An antibody Fv against a possible sterol transfer protein from Rhodococcus

The starting design was an antibody Fv that sat across a helical stretch and neighboring strands of its target, a possible sterol transfer protein from Rhodococcus, or one domain of it. All structures and outcomes here were computed, so the verdicts reflect predictions and not measured affinities. Numbering runs sequentially along each chain.

Target: MTKQLLSEEWIKEYGELWNTTPETTEGTSDLTVTIVYRVAEDTDNRRAQINLENGEVVYAGAVQEDKEPDFTLTAKLDVWRQFADGKLRAQRAIMMKKLKFDGPLMVALSHLSGLEAALGLFGRVTETEWS

Starting design: VH: QVQLQQSDAELVKPGASVKISCKASGYTFTFSPIHWVKQKPEQGLEWIGYILRLSGITKYNEKFKGKATLTADKSSSTAYMQLNSLTSEDSAVYFCKMNIRKYWGQGTTLTVSS VL: DIVMTQSQKFMSTSLGNRVSVTCKASQNIGSYLAWFQQKPGQSPKTLIYSASNRLSGVPDRFTGSGSGTDFTLTINNVQSEDLAEYFCQQLSTLPYTFGGGTKLEIK

Structure prediction before any mutation:
């Protein structure tokens, strides 16, 4: 059964994959933060949130409106697909203005390998609907 | 405090099947996959596979495909491993573990005896 | 599959000594290695994750080091309760393979 990118079922599997993946869990092990992913210029307004406690996902679901997230990553649908296919790196995407990154820069830079792994997980969620 | 409670030891005949359970208690880590590990005396540890409890998605060590089937019951925070077509080579202690690096169940001893 | 080799099956030492348990991976696994302690009749207990990070509650006399293919668990000031078998496990690539174990005996 296909899942729309960043839908509730999609982000729940993403969170489960995060927690079995050492590149994400250990790459973010000293982070307790909230992350929102968004599709830019999207008629369906696709977005989702994960909450980390010491590098482990403890929430994955709809954006929680009661608190501003620590990080927001925004990209067009085709850019998210490029991350999923392993054809684009976060640093290059930010430089090319394909990925909008909102949040504390020094925290992101000190955990860049873990955040790169987080983008790669987009390609591991099964049966993603990219339309 | 998180604990993984496994079902009791089993004594079974060759050719039978067995289903071992693993229940999380304390805090339920809904997004934490359950991994399964086999230990034979003097032979060390082997990773069997994992299950993503919410999605039901499984990954198996190729060695255990067809031998082990991993399932989960979302409502009871319980994961299961079924072992089929048992032989004496399946006699071992089986562990579940949550979060690849931290939490282990107490183990379930399986004895396959004719 | 990545082969994890613990070349010493048995080690013997005296209280207060320093011992090192080694683990070698058949290919580069970065720092994605864990160390486990298993006392007789018990389930394994995680000591070290990410090659060098002690889990909370693990005494600081246990240290992990190494990256790539060569890894070491060092136990300083060995205590009687350290009688156990020690295993490494790589967590880089499925299937997540274990070393064969090293049994530590205290004279």

Heavy Phe31 lay against target Lys12, Gly15 and Val57 through Ala60. Heavy CDR-H2 hydrogen-bonded to target Glu16, heavy Pro33 and Tyr50 met target Thr20, and heavy Arg101 formed a salt bridge with target Glu56. Light Tyr32 covered target Pro22 and Glu23. This design was the first template, the running best from which each candidate was made and against which it was judged.

Light Y32E was computed to be unfavorable. The candidate had no reliable pose, but exchanging a ring on target Pro22 for a carboxylate near target Glu23 and Glu26 plausibly cost packing and added repulsion.

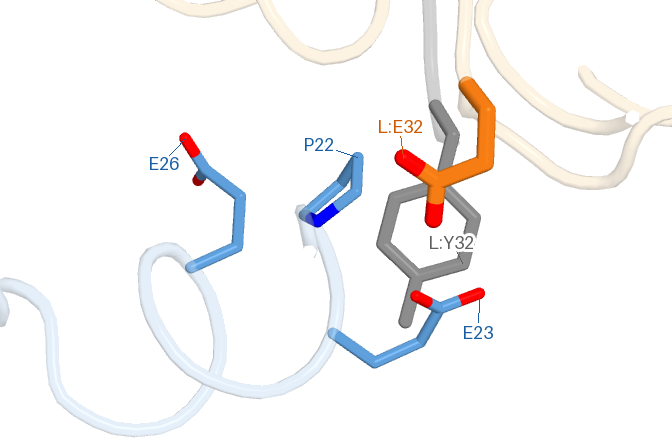
Light Y32E near target Pro22, Glu23 and Glu26, with the old side chain gray, the new one orange and target residues blue. The close-ups each come from a single predicted structure, whose polar contacts are dashed; the discussion ignores those that don't recur across predictions.

Heavy F31L + L52F was computed to be strongly unfavorable. Heavy Phe31 had bridged the target's helix and strand, while heavy Leu52 had rested on target Glu16 and Leu17. With no dependable model, the loss could not be apportioned between them.

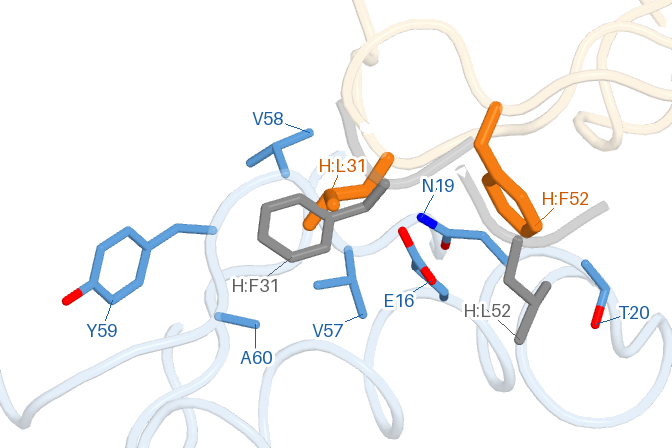
Heavy F31L + L52F with target Glu16, Asn19, Thr20 and Val57 through Ala60.

For heavy Y50T, the computed effect was strongly unfavorable. The placement became uncertain, and a threonine was probably too short to reach target Thr20 as the tyrosine had.

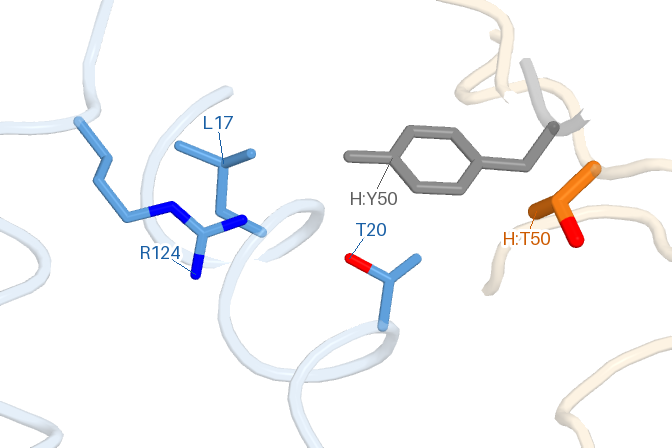
Heavy Y50T with target Leu17, Thr20 and Arg124.

Heavy T28N, in CDR-H1, was computed to be favorable and became the template. The threonine had made no lasting contact, whereas the asparagine grazed target Val58. Heavy Ile100 also settled against target Glu56, and light Ser50 against target Glu26, so the benefit may have come from a small shift in seating.

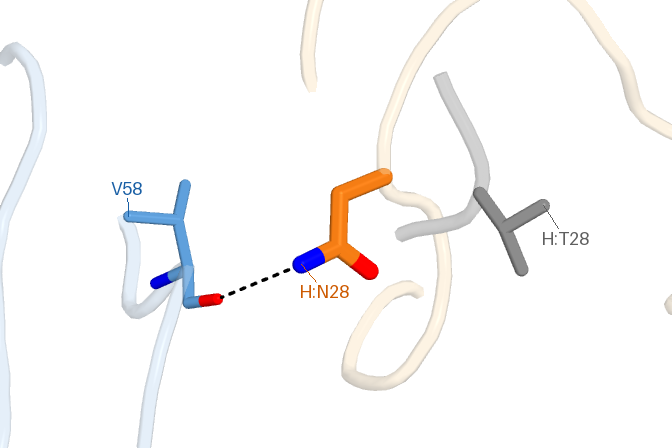
Heavy T28N near target Val58, with the old binder superposed on the new pose.

Heavy L52W + S55F gave a strongly unfavorable computed result. No trustworthy pose emerged. The mutations removed the heavy Ser55 hydroxyl that had bonded to target Glu16, and two large rings may have crowded CDR-H2 against the helix.

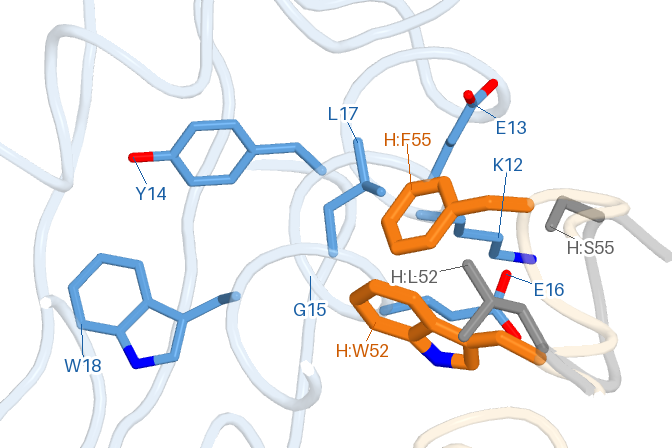
Heavy L52W + S55F laid onto the template's pose, beside target Lys12 through Trp18.

Heavy Y27T + light N53K was computed to be strongly favorable, and both mutations were carried forward. Heavy position 27 gave up a hydrogen bond to target Glu53, while light position 53, previously without a stable contact, gained one to target Ser29. Heavy Asn28 closed on target Val58 and heavy Leu52 reached target Thr20, though heavy Leu54 left target Lys12. A lysine could suit this acidic surface, but neither mutation was tested alone.

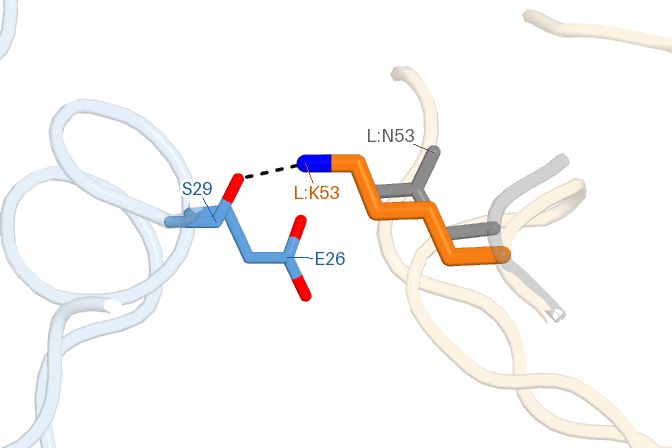
Light N53K with target Glu26 and Ser29.

Computation found heavy L54A + light Y32S strongly unfavorable. The alanine kept its backbone hydrogen bond and packing with target Glu16, but the serine only brushed target Glu23, where the tyrosine had by now covered target Pro22 and Glu26. Contacts elsewhere were both gained and lost. The missing ring was a plausible cause, although the pairing left this unproven.

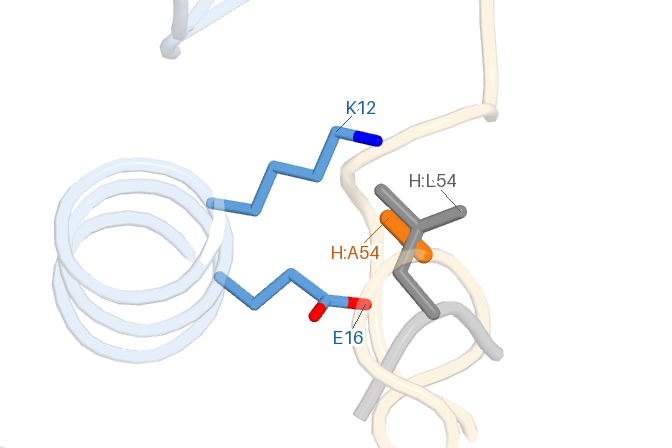
Heavy L54A with target Lys12 and Glu16.

Heavy I100L + light Y96Q was computed to be favorable and supplied the next template. In CDR-H3, the isoleucine had held no consistent contact in the preceding template, whereas the leucine fitted against target Asn19, Thr25 and Glu56. Light position 96 lost a faint touch on target Thr20. At target Glu56, a hydrogen bond from heavy Ser32 appeared and a salt bridge from heavy Lys102 disappeared. Leucine's different branching may have helped, but the credit belonged to the pair.

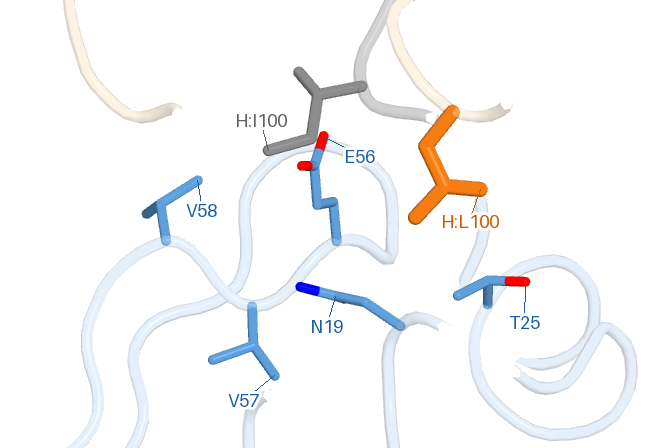
Heavy I100L with target Asn19, Thr25, Glu56, Val57 and Val58.

The computed verdict on heavy S55R + light Y32W was strongly unfavorable. The arginine formed a salt bridge with target Glu13, but approached the positive target Lys3 and lacked the serine's side-chain hydrogen bond to target Glu16. Heavy Arg53 lost its backbone bond to that glutamate, and heavy Asn28 and Ile57 lost packing. The tryptophan kept the tyrosine's contacts and added target Glu23. The new contacts apparently could not offset the disturbance around CDR-H2.

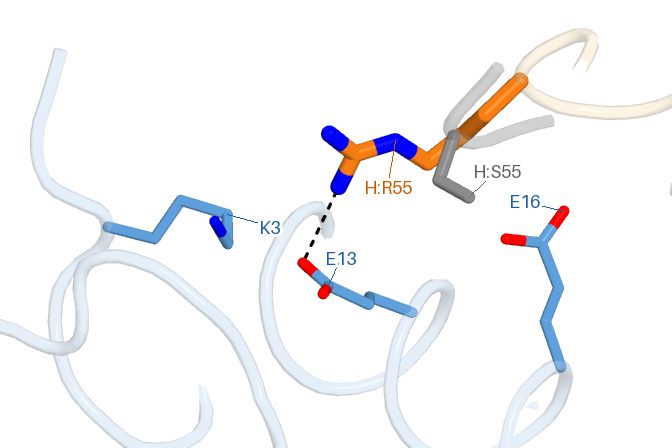
Heavy S55R with target Lys3, Glu13 and Glu16.

Heavy L100I + light S92D was computed to be about neutral, leaving the template unchanged. The isoleucine lost the leucine's packing, and the aspartate, replacing a serine that skimmed target Pro22, sat near the negative target Glu23. These contacts did not explain the tie, which cautioned against crediting heavy Leu100 alone for the earlier gain.

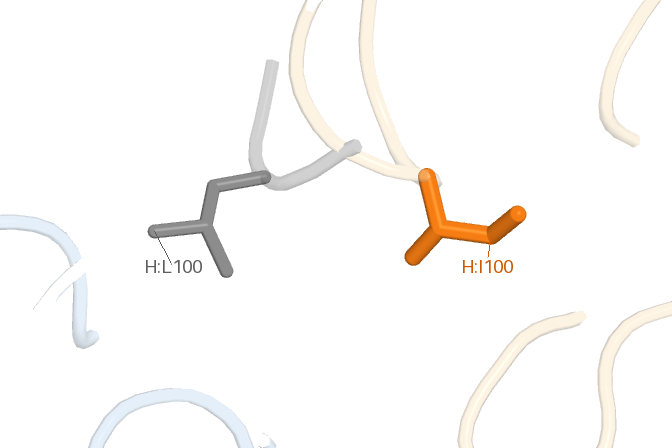
Heavy L100I with the old binder superposed on the new pose and no target residue near enough to draw.

Heavy F31V + L52F was computed to be strongly unfavorable. The valine kept the backbone hydrogen bond to target Asn19 and touched target Glu16 and Val57, but lost target Lys12, Gly15 and Val58 through Ala60. Heavy Phe52 retained target Glu16 and Thr20 but not Leu17, and hydrogen bonds from heavy Ser32 and Arg53 vanished. Valine seemed too small to span the site, though the second mutation may have contributed.

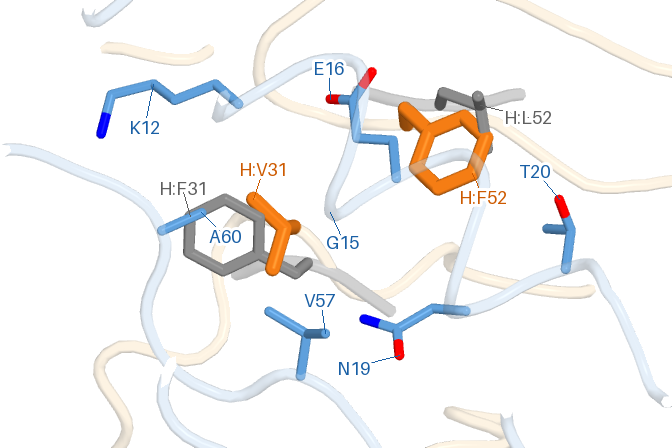
Heavy F31V + L52F with target Lys12, Gly15, Glu16, Asn19, Thr20, Val57 and Ala60.

Heavy L52K also had a strongly unfavorable computed effect, and could not be placed with confidence. Despite the nearby target Glu16, a charged side chain probably fitted poorly where leucine had made nonpolar contact with target Leu17 and Thr20.

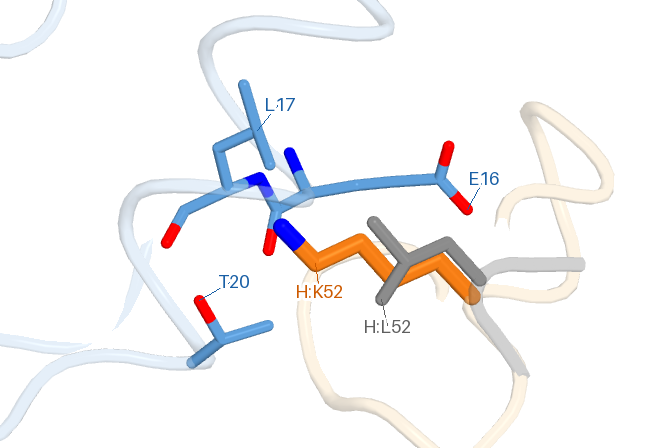
Heavy L52K laid onto the template's pose, beside target Glu16, Leu17 and Thr20.

Heavy T30A was computed to make essentially no difference and was not kept. Both residues only grazed target Glu16, suggesting that the hydroxyl contributed little.

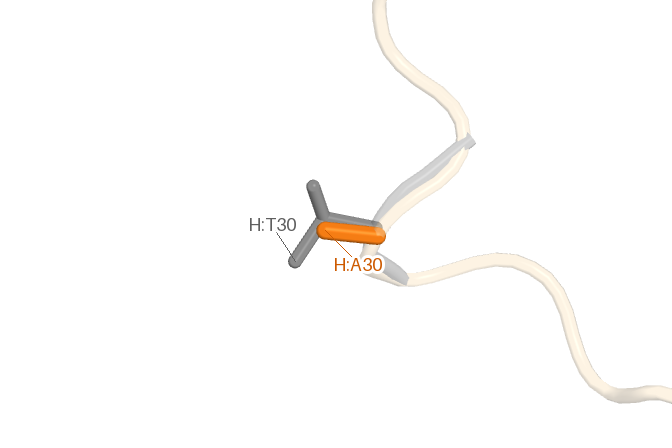
Heavy T30A, with no target residue near enough to draw.

Heavy F31Y + I57N was computed to be unfavorable. The tyrosine preserved most of the phenylalanine's contacts and added a hydrogen bond to the backbone of target Ala60, but lost target Gly15. The asparagine scarcely reached target Glu13, against which the isoleucine had rested. Either packing loss might have outweighed the new bond.

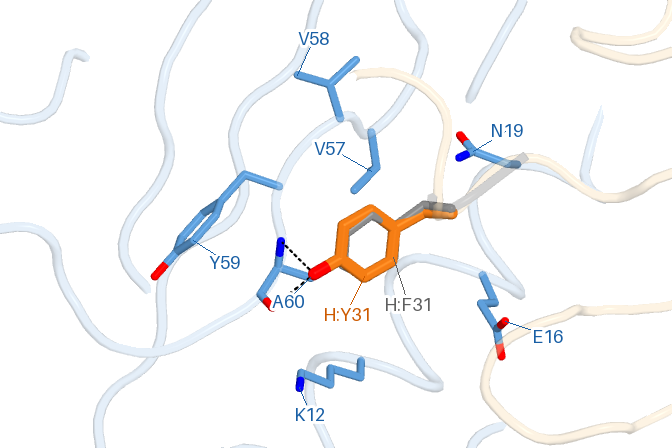
Heavy F31Y with target Lys12, Glu16, Asn19 and Val57 through Ala60.

The best design carried heavy Y27T + T28N + I100L and light N53K + Y96Q. It was computed to be far more favorable than the start, with a confidently predicted interface in which heavy Asn28 also hydrogen-bonded to target Glu53.

Final design: VH: QVQLQQSDAELVKPGASVKISCKASGTNFTFSPIHWVKQKPEQGLEWIGYILRLSGITKYNEKFKGKATLTADKSSSTAYMQLNSLTSEDSAVYFCKMNLRKYWGQGTTLTVSS VL: DIVMTQSQKFMSTSLGNRVSVTCKASQNIGSYLAWFQQKPGQSPKTLIYSASKRLSGVPDRFTGSGSGTDFTLTINNVQSEDLAEYFCQQLSTLPQTFGGGTKLEIK

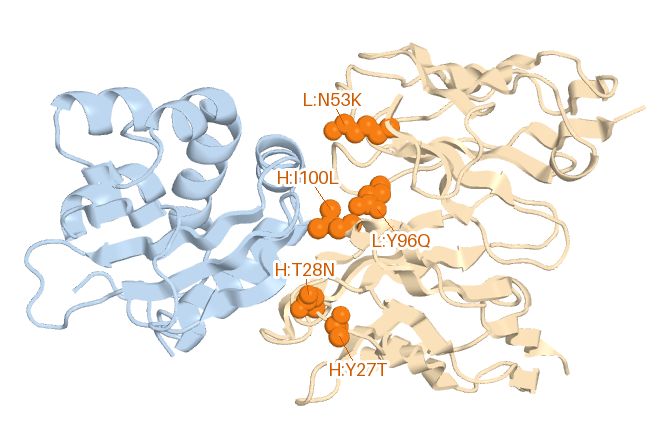
The final complex, with the target pale blue, the binder pale orange and side chains that differ from the start as orange spheres.

The predictions favored a binder that kept heavy Phe31 between the target's helix and strand, heavy Tyr50 on target Thr20, a compact hydrophobic leucine at heavy 52, and light Tyr32 over target Pro22. Around these, they favored polar partners for the target's glutamates: the CDR-H2 backbone and heavy Ser55 for Glu16, heavy Ser32 and Arg101 for Glu56, and light Ser50 for Glu26. Gains came at the margins, from heavy Asn28 and from the pairs that introduced light Lys53 and heavy Leu100.

Single mutations argued against a lysine at heavy 52, a short side chain at heavy 50 and an acid at light 32. Paired mutations argued less directly against replacing heavy Phe31 or adding bulk at heavy 52 and 55. Even on this acidic target, the predictions favored added positive charge only at the edge, in a candidate that left the central packing largely intact.